The target is a bacterial D,D-heptose 1,7-bisphosphate phosphatase.

Target sequence: MKEQLRRAVFLDRDGVLNRAIVKNGTPHPPATLAELEIVPDASKALEALRAAGFLLIGVTNQPDVARGTQRREVVEAINAALLAVLPLQEMLVCYHDDQDGCDCRKPLPGLLIQAAARYGIDLPLSFMIGDRWKDVETGRRAGCTTVLIGCGYEEMRPDIASDYTAHSLSEAAVRILSRSNAEGGTV

Starting binder sequence: MRRRRRRRRRRFDRRWNERVARFMGLALRLLADEFEKGGDDGPSEDDIRLARAFFKFLAILLRARNQ

Folding the sequences together gives this model.
Amino acid sequence: MKEQLRRAVFLDRDGVLNRAIVKNGTPHPPATLAELEIVPDASKALEALRAAGFLLIGVTNQPDVARGTQRREVVEAINAALLAVLPLQEMLVCYHDDQDGCDCRKPLPGLLIQAAARYGIDLPLSFMIGDRWKDVETGRRAGCTTVLIGCGYEEMRPDIASDYTAHSLSEAAVRILSRSNAEGGTV
Amino acid sequence: MRRRRRRRRRRFDRRWNERVARFMGLALRLLADEFEKGGDDGPSEDDIRLARAFFKFLAILLRARNQ
């Protein structure tokens, strides 16, 4: 039988799956496993999306590894905790900094494209959830529908608009499911 | 139907067990690194925070297993 193309929800890690550490109005990843706090509604929201048939894929920039200010082993332990607790298919990481010239660091769409090739994902029928402009632009460049979770950070690119906004991961999931049900109802 | 249900359950259980094992291995390695730094003065505040995080996530994983 032919493989069917699948739909995914791509999710930023910090500020979406776990709380960001805000320093001077700027969000940062947890520096240690002890700082990791999974967003309280994450399990319920993600289970609803998974039950609707979405692949759930985390997508994160972790440039502090290239900068030497974070250990890769700590990033991997945090990701392993999220993968063990939440119904994620995979966590995709870009460890590069700006000067490395990679194709995977958000707002470049490389991680979404890689996932689409690996899992047979139909990107136009898929979603990207993030809390910052780079997440929205990554999703847009990949051809996904974009959802921005408003977190009150200083917005560096207010000119970059998402397709939807939400106040929480739960609200984002409801918005995605409402659009998906409306489209499915015509068949 | 029953065979497909059992196969999906075995695949989920194996995948989940592999993820738990990976987390445990990485977290225990981080704990061991901190204890090797500690010397004779007992655990630091950072050691205690890391150990609490480890047990916090272990408790979460055990509750998920018992559903």

All structures and binding effects described here are computed predictions, and none was measured in an experiment.

The first variant carried L30→E in the binder's first helix, where the leucine rested against E73 and V74 of the target. The predicted consequence for binding was a severe impairment, and the starting design remained the current lead. The model could no longer place the binder reliably. A likely reason was that the carboxylate removed a nonpolar partner for V74 while bringing a negative charge close to E73.

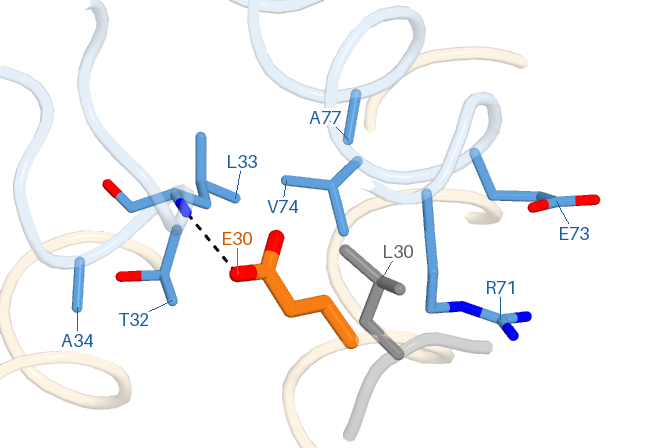
L30→E near target residues L33, R71, E73, V74 and A77, with the old side chain in gray, the new one in orange and the target's residues in blue. These views use one predicted model apiece and draw its polar contacts as dashes; the text goes by what most predictions agree on, which may be fewer bonds.

In L26→V/L30→I, the same leucine was edited together with a neighbor one turn away, which lay against the target's E76 and A77. The computed effect on binding was strongly negative, and the pair was discarded. Again no dependable pose emerged, although both replacements were hydrophobic. Valine and isoleucine branch close to the backbone, which can spoil both a helix and its fit to a surface, and valine also has less reach. The loss could not be assigned to either edit alone.

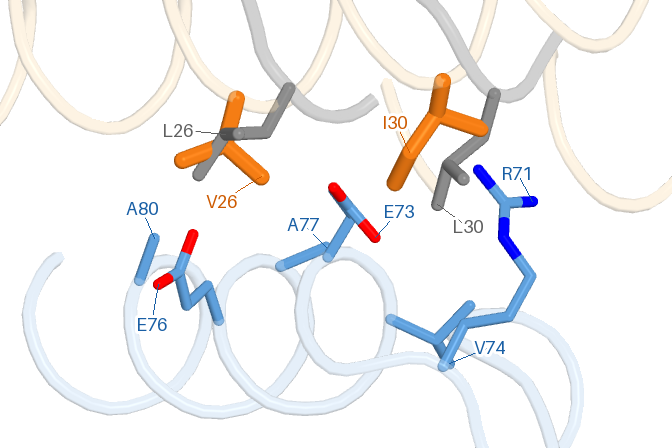
L26→V/L30→I beside target residues E73, V74, E76 and A77.

The edit R49→E reversed a charge in the binder's second helix, at a residue that only grazed the target's A34. With it, the model expected the target to be held more tightly, and the variant became the current lead. The glutamate touched A34 just as lightly, and elsewhere the binder's W16 lost a hydrogen bond to the backbone of target A84. These contacts did not explain the gain. Reducing the positive charge of an arginine-rich binder may have helped.

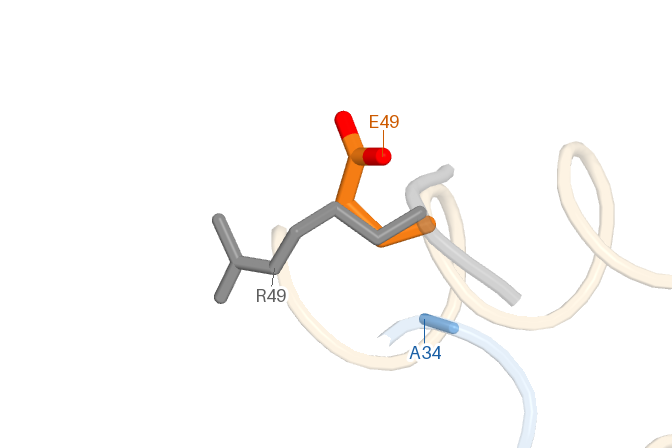
R49→E near target residue A34.

F23→W enlarged an aromatic residue of the first helix that sat against target L33, A80 and A81. Predicted affinity was lower than that of the current lead, so phenylalanine stayed. The tryptophan still met both alanines but no longer engaged L33. Alanines leave room for a ring to lie close to a helix, yet the larger indole apparently could not do so while also meeting the leucine.

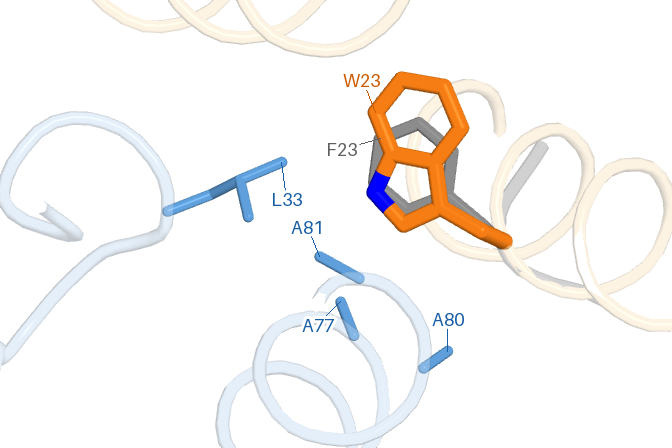
F23→W among target residues L33, A77, A80 and A81.

L61→A shortened a side chain of the second helix that contacted the target's A84 and V85. In the calculation, this appeared to boost binding, and the edit was carried forward alongside R49→E. The alanine kept A84 and gave up V85, while the binder's F57 gained a contact with target A81. The leucine may have acted as a spacer, whose removal let the helix settle and brought the phenylalanine against more of the target.

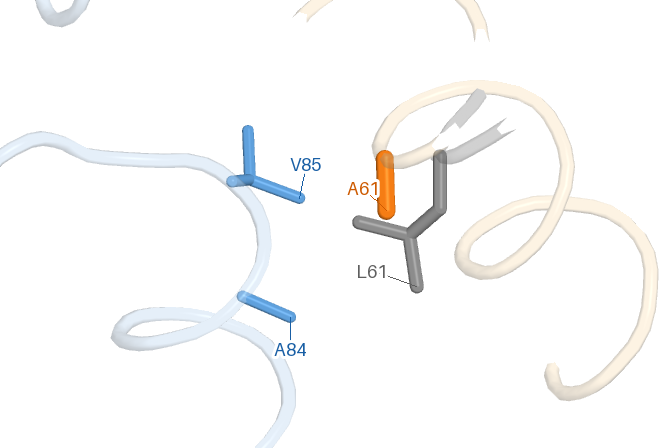
L61→A next to target residues A84 and V85.

The variant K56→Y/F57→V altered adjacent residues of the second helix. The lysine only skirted target L36, whereas the phenylalanine spanned target L33, L36, I38 and A81. According to the model, the pair probably impaired recognition of the target, and it was dropped. The tyrosine found no lasting partner, and the valine retained only A81. Uncovering the hydrophobic patch of L33, L36 and I38 was the most plausible cause, though the edits were not tested separately.

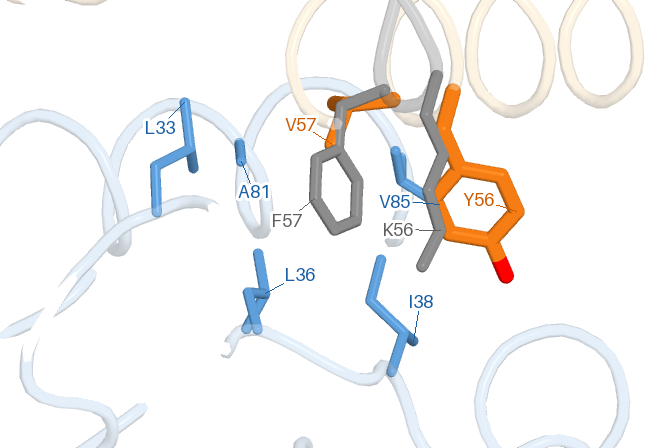
K56→Y/F57→V with target residues L33, L36, I38, A81 and V85.

D33→E/A64→N changed a residue in each binder helix. The aspartate formed a salt bridge with the target's R71, and the alanine made glancing contact with its V85. What followed was a predicted enhancement of binding, and both edits joined the current lead. The glutamate preserved the salt bridge, and the asparagine made a new hydrogen bond to the backbone of V85. Glutamate has more reach than aspartate and suits a helix better, while an amide can donate a hydrogen bond that a methyl group cannot. Either edit, or both, could have supplied the gain.

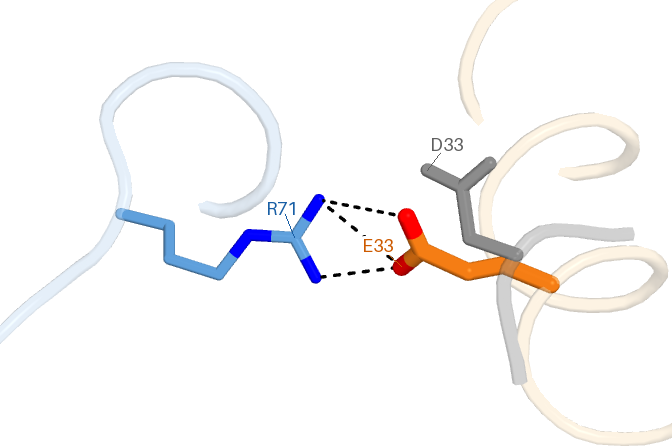
D33→E, one edit of the pair, beside target residue R71.

R15→Q removed a charge from the first helix, where the arginine was hydrogen-bonded to the target's Q89. The modelled effect on binding was about neutral, and the edit was not kept. The glutamine made no persistent contact with the target, which suggested that the hydrogen bond had been worth little. Exposed polar contacts often are, since water can satisfy both partners.

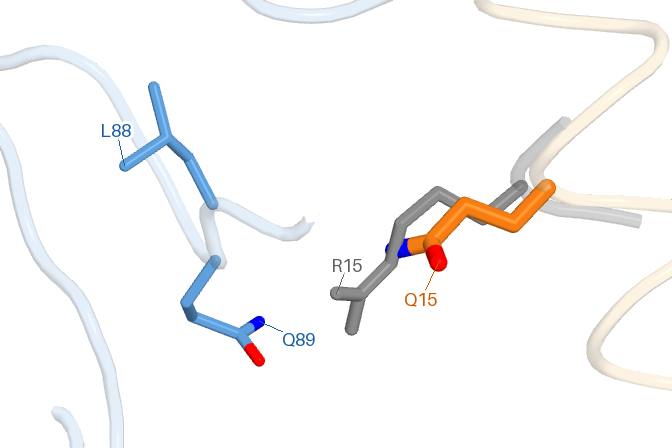
R15→Q near target residues L88 and Q89.

W16→F made the adjacent aromatic residue smaller. In the current lead, this tryptophan only brushed the target's A84. The target was predicted to be held about as tightly as before, and the lead stood. The phenylalanine brushed A84 in much the same way, so neither the bulk of the indole nor its NH group seemed to be needed.

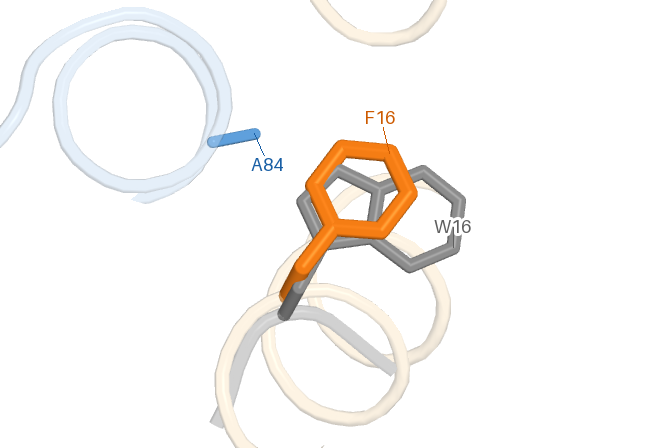
W16→F beside target residue A84.

W16→F/L62→Y combined that edit, at the fringe of target A84, with one at a second-helix leucine that had no regular contact with the target. Computed affinity was similar to that of the current lead, and neither edit was retained. The phenylalanine again only skimmed A84, and the tyrosine did not engage the target. The binder's R15 lost its hydrogen bond to target Q89, which fitted the view that this bond was dispensable.

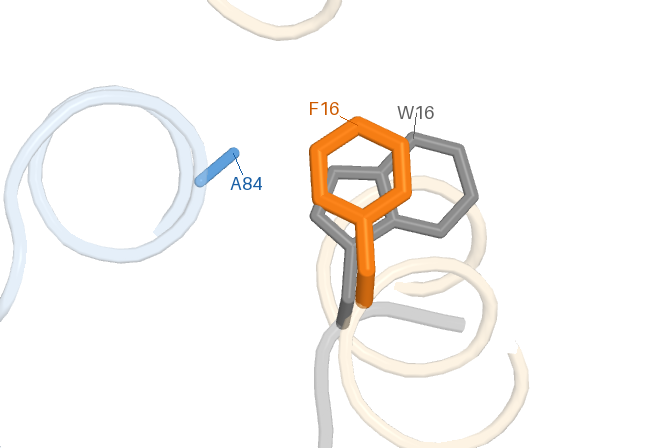
W16→F, from the variant that also carried L62→Y, near target residue A84.

R15→Q/R19→N replaced two arginines of the first helix with amides. R15 bonded to the target's Q89, while R19 lay against target L83 and donated hydrogen bonds to the backbone of L83, L88 and Q89. In the prediction, the pair appeared to be neutral, leaving the lead unchanged. The glutamine just reached Q89. The shorter asparagine kept both its packing and its hydrogen bond at L83 but lost the other bonds, and the binder's K37 came near the like-charged R71 of the target. The arginine's wider network therefore seemed to add little, although the value of the retained L83 contact remained untested.

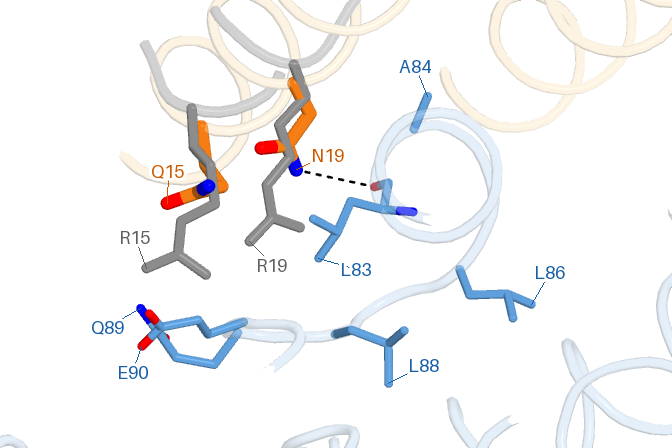
R15→Q/R19→N with target residues L83, A84, L88 and Q89.

R2→S/D46→S edited the binder's N-terminal loop and its second helix, at residues that had no sustained contact with the target. By the model's estimate, this probably left recognition intact, and the current lead was kept. Neither serine engaged the target. Removing a positive and a negative residue also preserved the net charge, so there was little reason for the interface to respond.

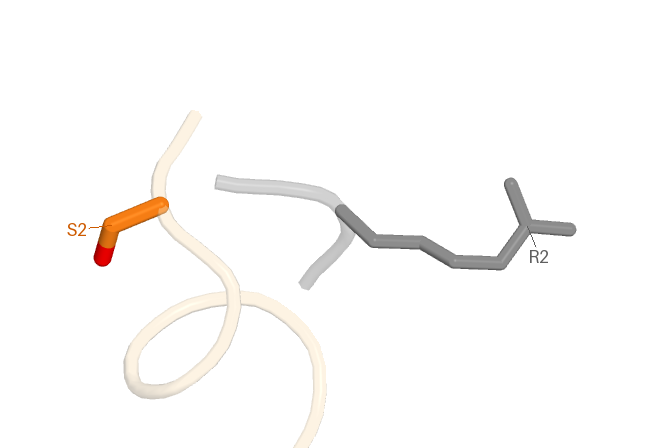
R2→S, with the old binder laid onto the new pose and no target residue close enough to be drawn.

F23→M put a flexible side chain in place of the ring that contacted target L33, A80 and A81. The predicted result was an impairment of binding, and the edit was set aside. The methionine kept A80 and A81 and added A84, but it lost L33, as tryptophan had. That shared loss suggested that the position rewarded a shape able to bridge the leucine and the alanines, and that hydrophobicity alone was insufficient.

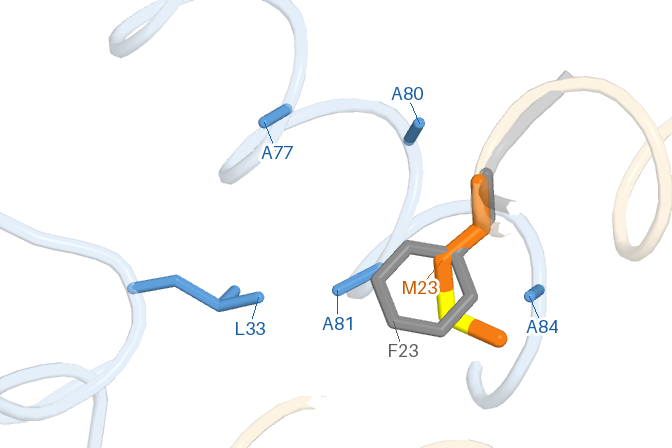
F23→M among target residues L33, A80, A81 and A84.

R15→Q/W16→F changed both the arginine bonded to target Q89 and the tryptophan lightly touching target A84. The computed effect on binding was again close to neutral, and the pair was not adopted. Neither new residue stayed in contact with the target. As each edit had also been neutral alone, this end of the first helix appeared to contribute little.

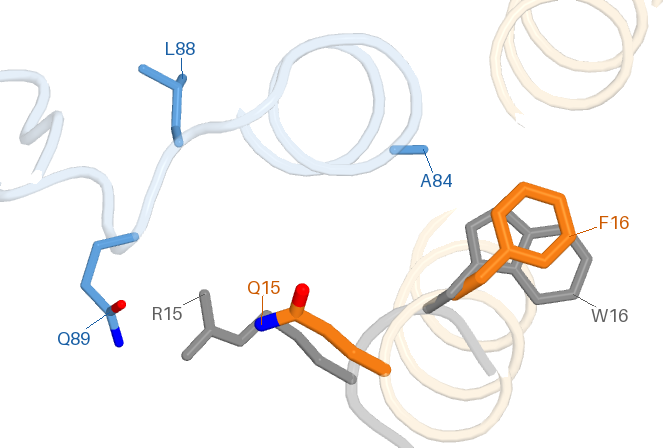
R15→Q/W16→F near target residues A84, L88 and Q89.

A61→L restored the original leucine where the binder's alanine rested on target A84. With this edit, the target was expected to be held more weakly, so alanine remained. The leucine regained target V85, and the binder's R19 picked up A84. However, the binder's N64 lost its hydrogen bond to the V85 backbone, and its K37 approached the positive charge of target R71. Alanine had now outperformed leucine both with and without N64, which supported the inference that bulk here hindered the seating of the helix, even while adding contact.

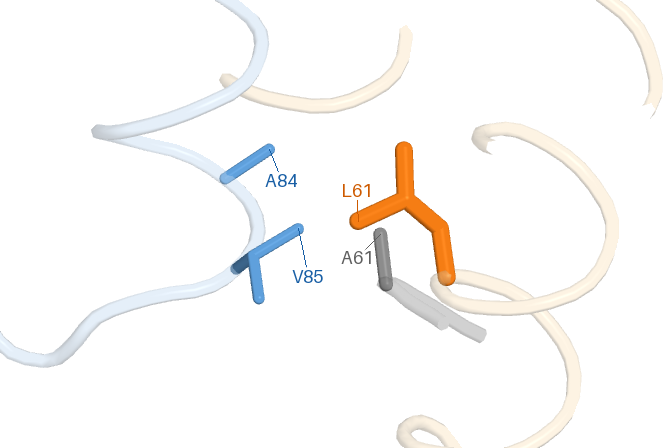
A61→L next to target residues A84 and V85.

The best design overall carried D33→E/R49→E/L61→A/A64→N. It was predicted to bind far better than the starting design, and its interface was modelled with confidence.

Final binder sequence: MRRRRRRRRRRFDRRWNERVARFMGLALRLLAEEFEKGGDDGPSEDDIELARAFFKFLAIALRNRNQ

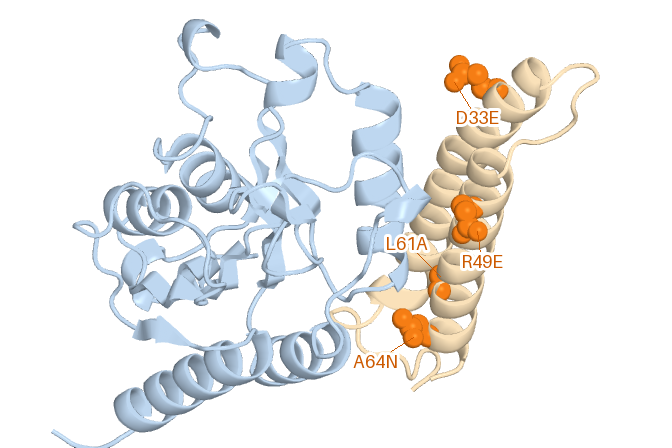
The whole final complex, with the target in pale blue, the binder in pale orange and the side chains that differ from the start as orange spheres.

For this target, the predictions favored a hydrophobic core of closely matched shape. The binder's F23 bridged target L33, A80 and A81, and its F57 covered target L33, L36, I38 and A81. The binder's L26 and L30 lay along the target helix from E73 to A77. Binder residues L50, A53 and I60 completed the nonpolar surface, though they were never varied. Position 61 did better with a small side chain against target A84.

Around that core, the predictions favored glutamate at binder position 33, facing target R71, together with asparagine at 64, bonded to the backbone of target V85. Glutamate was also preferred at 49, for reasons the contacts did not reveal. The binder's R22 formed an untested salt bridge with target E76, while positions 15, 16 and 19 tolerated the replacements tried. The changes to avoid were a negative charge at 30, the β-branched pair at 26 and 30, tryptophan or methionine at 23, tyrosine at 56 combined with valine at 57, and leucine at 61.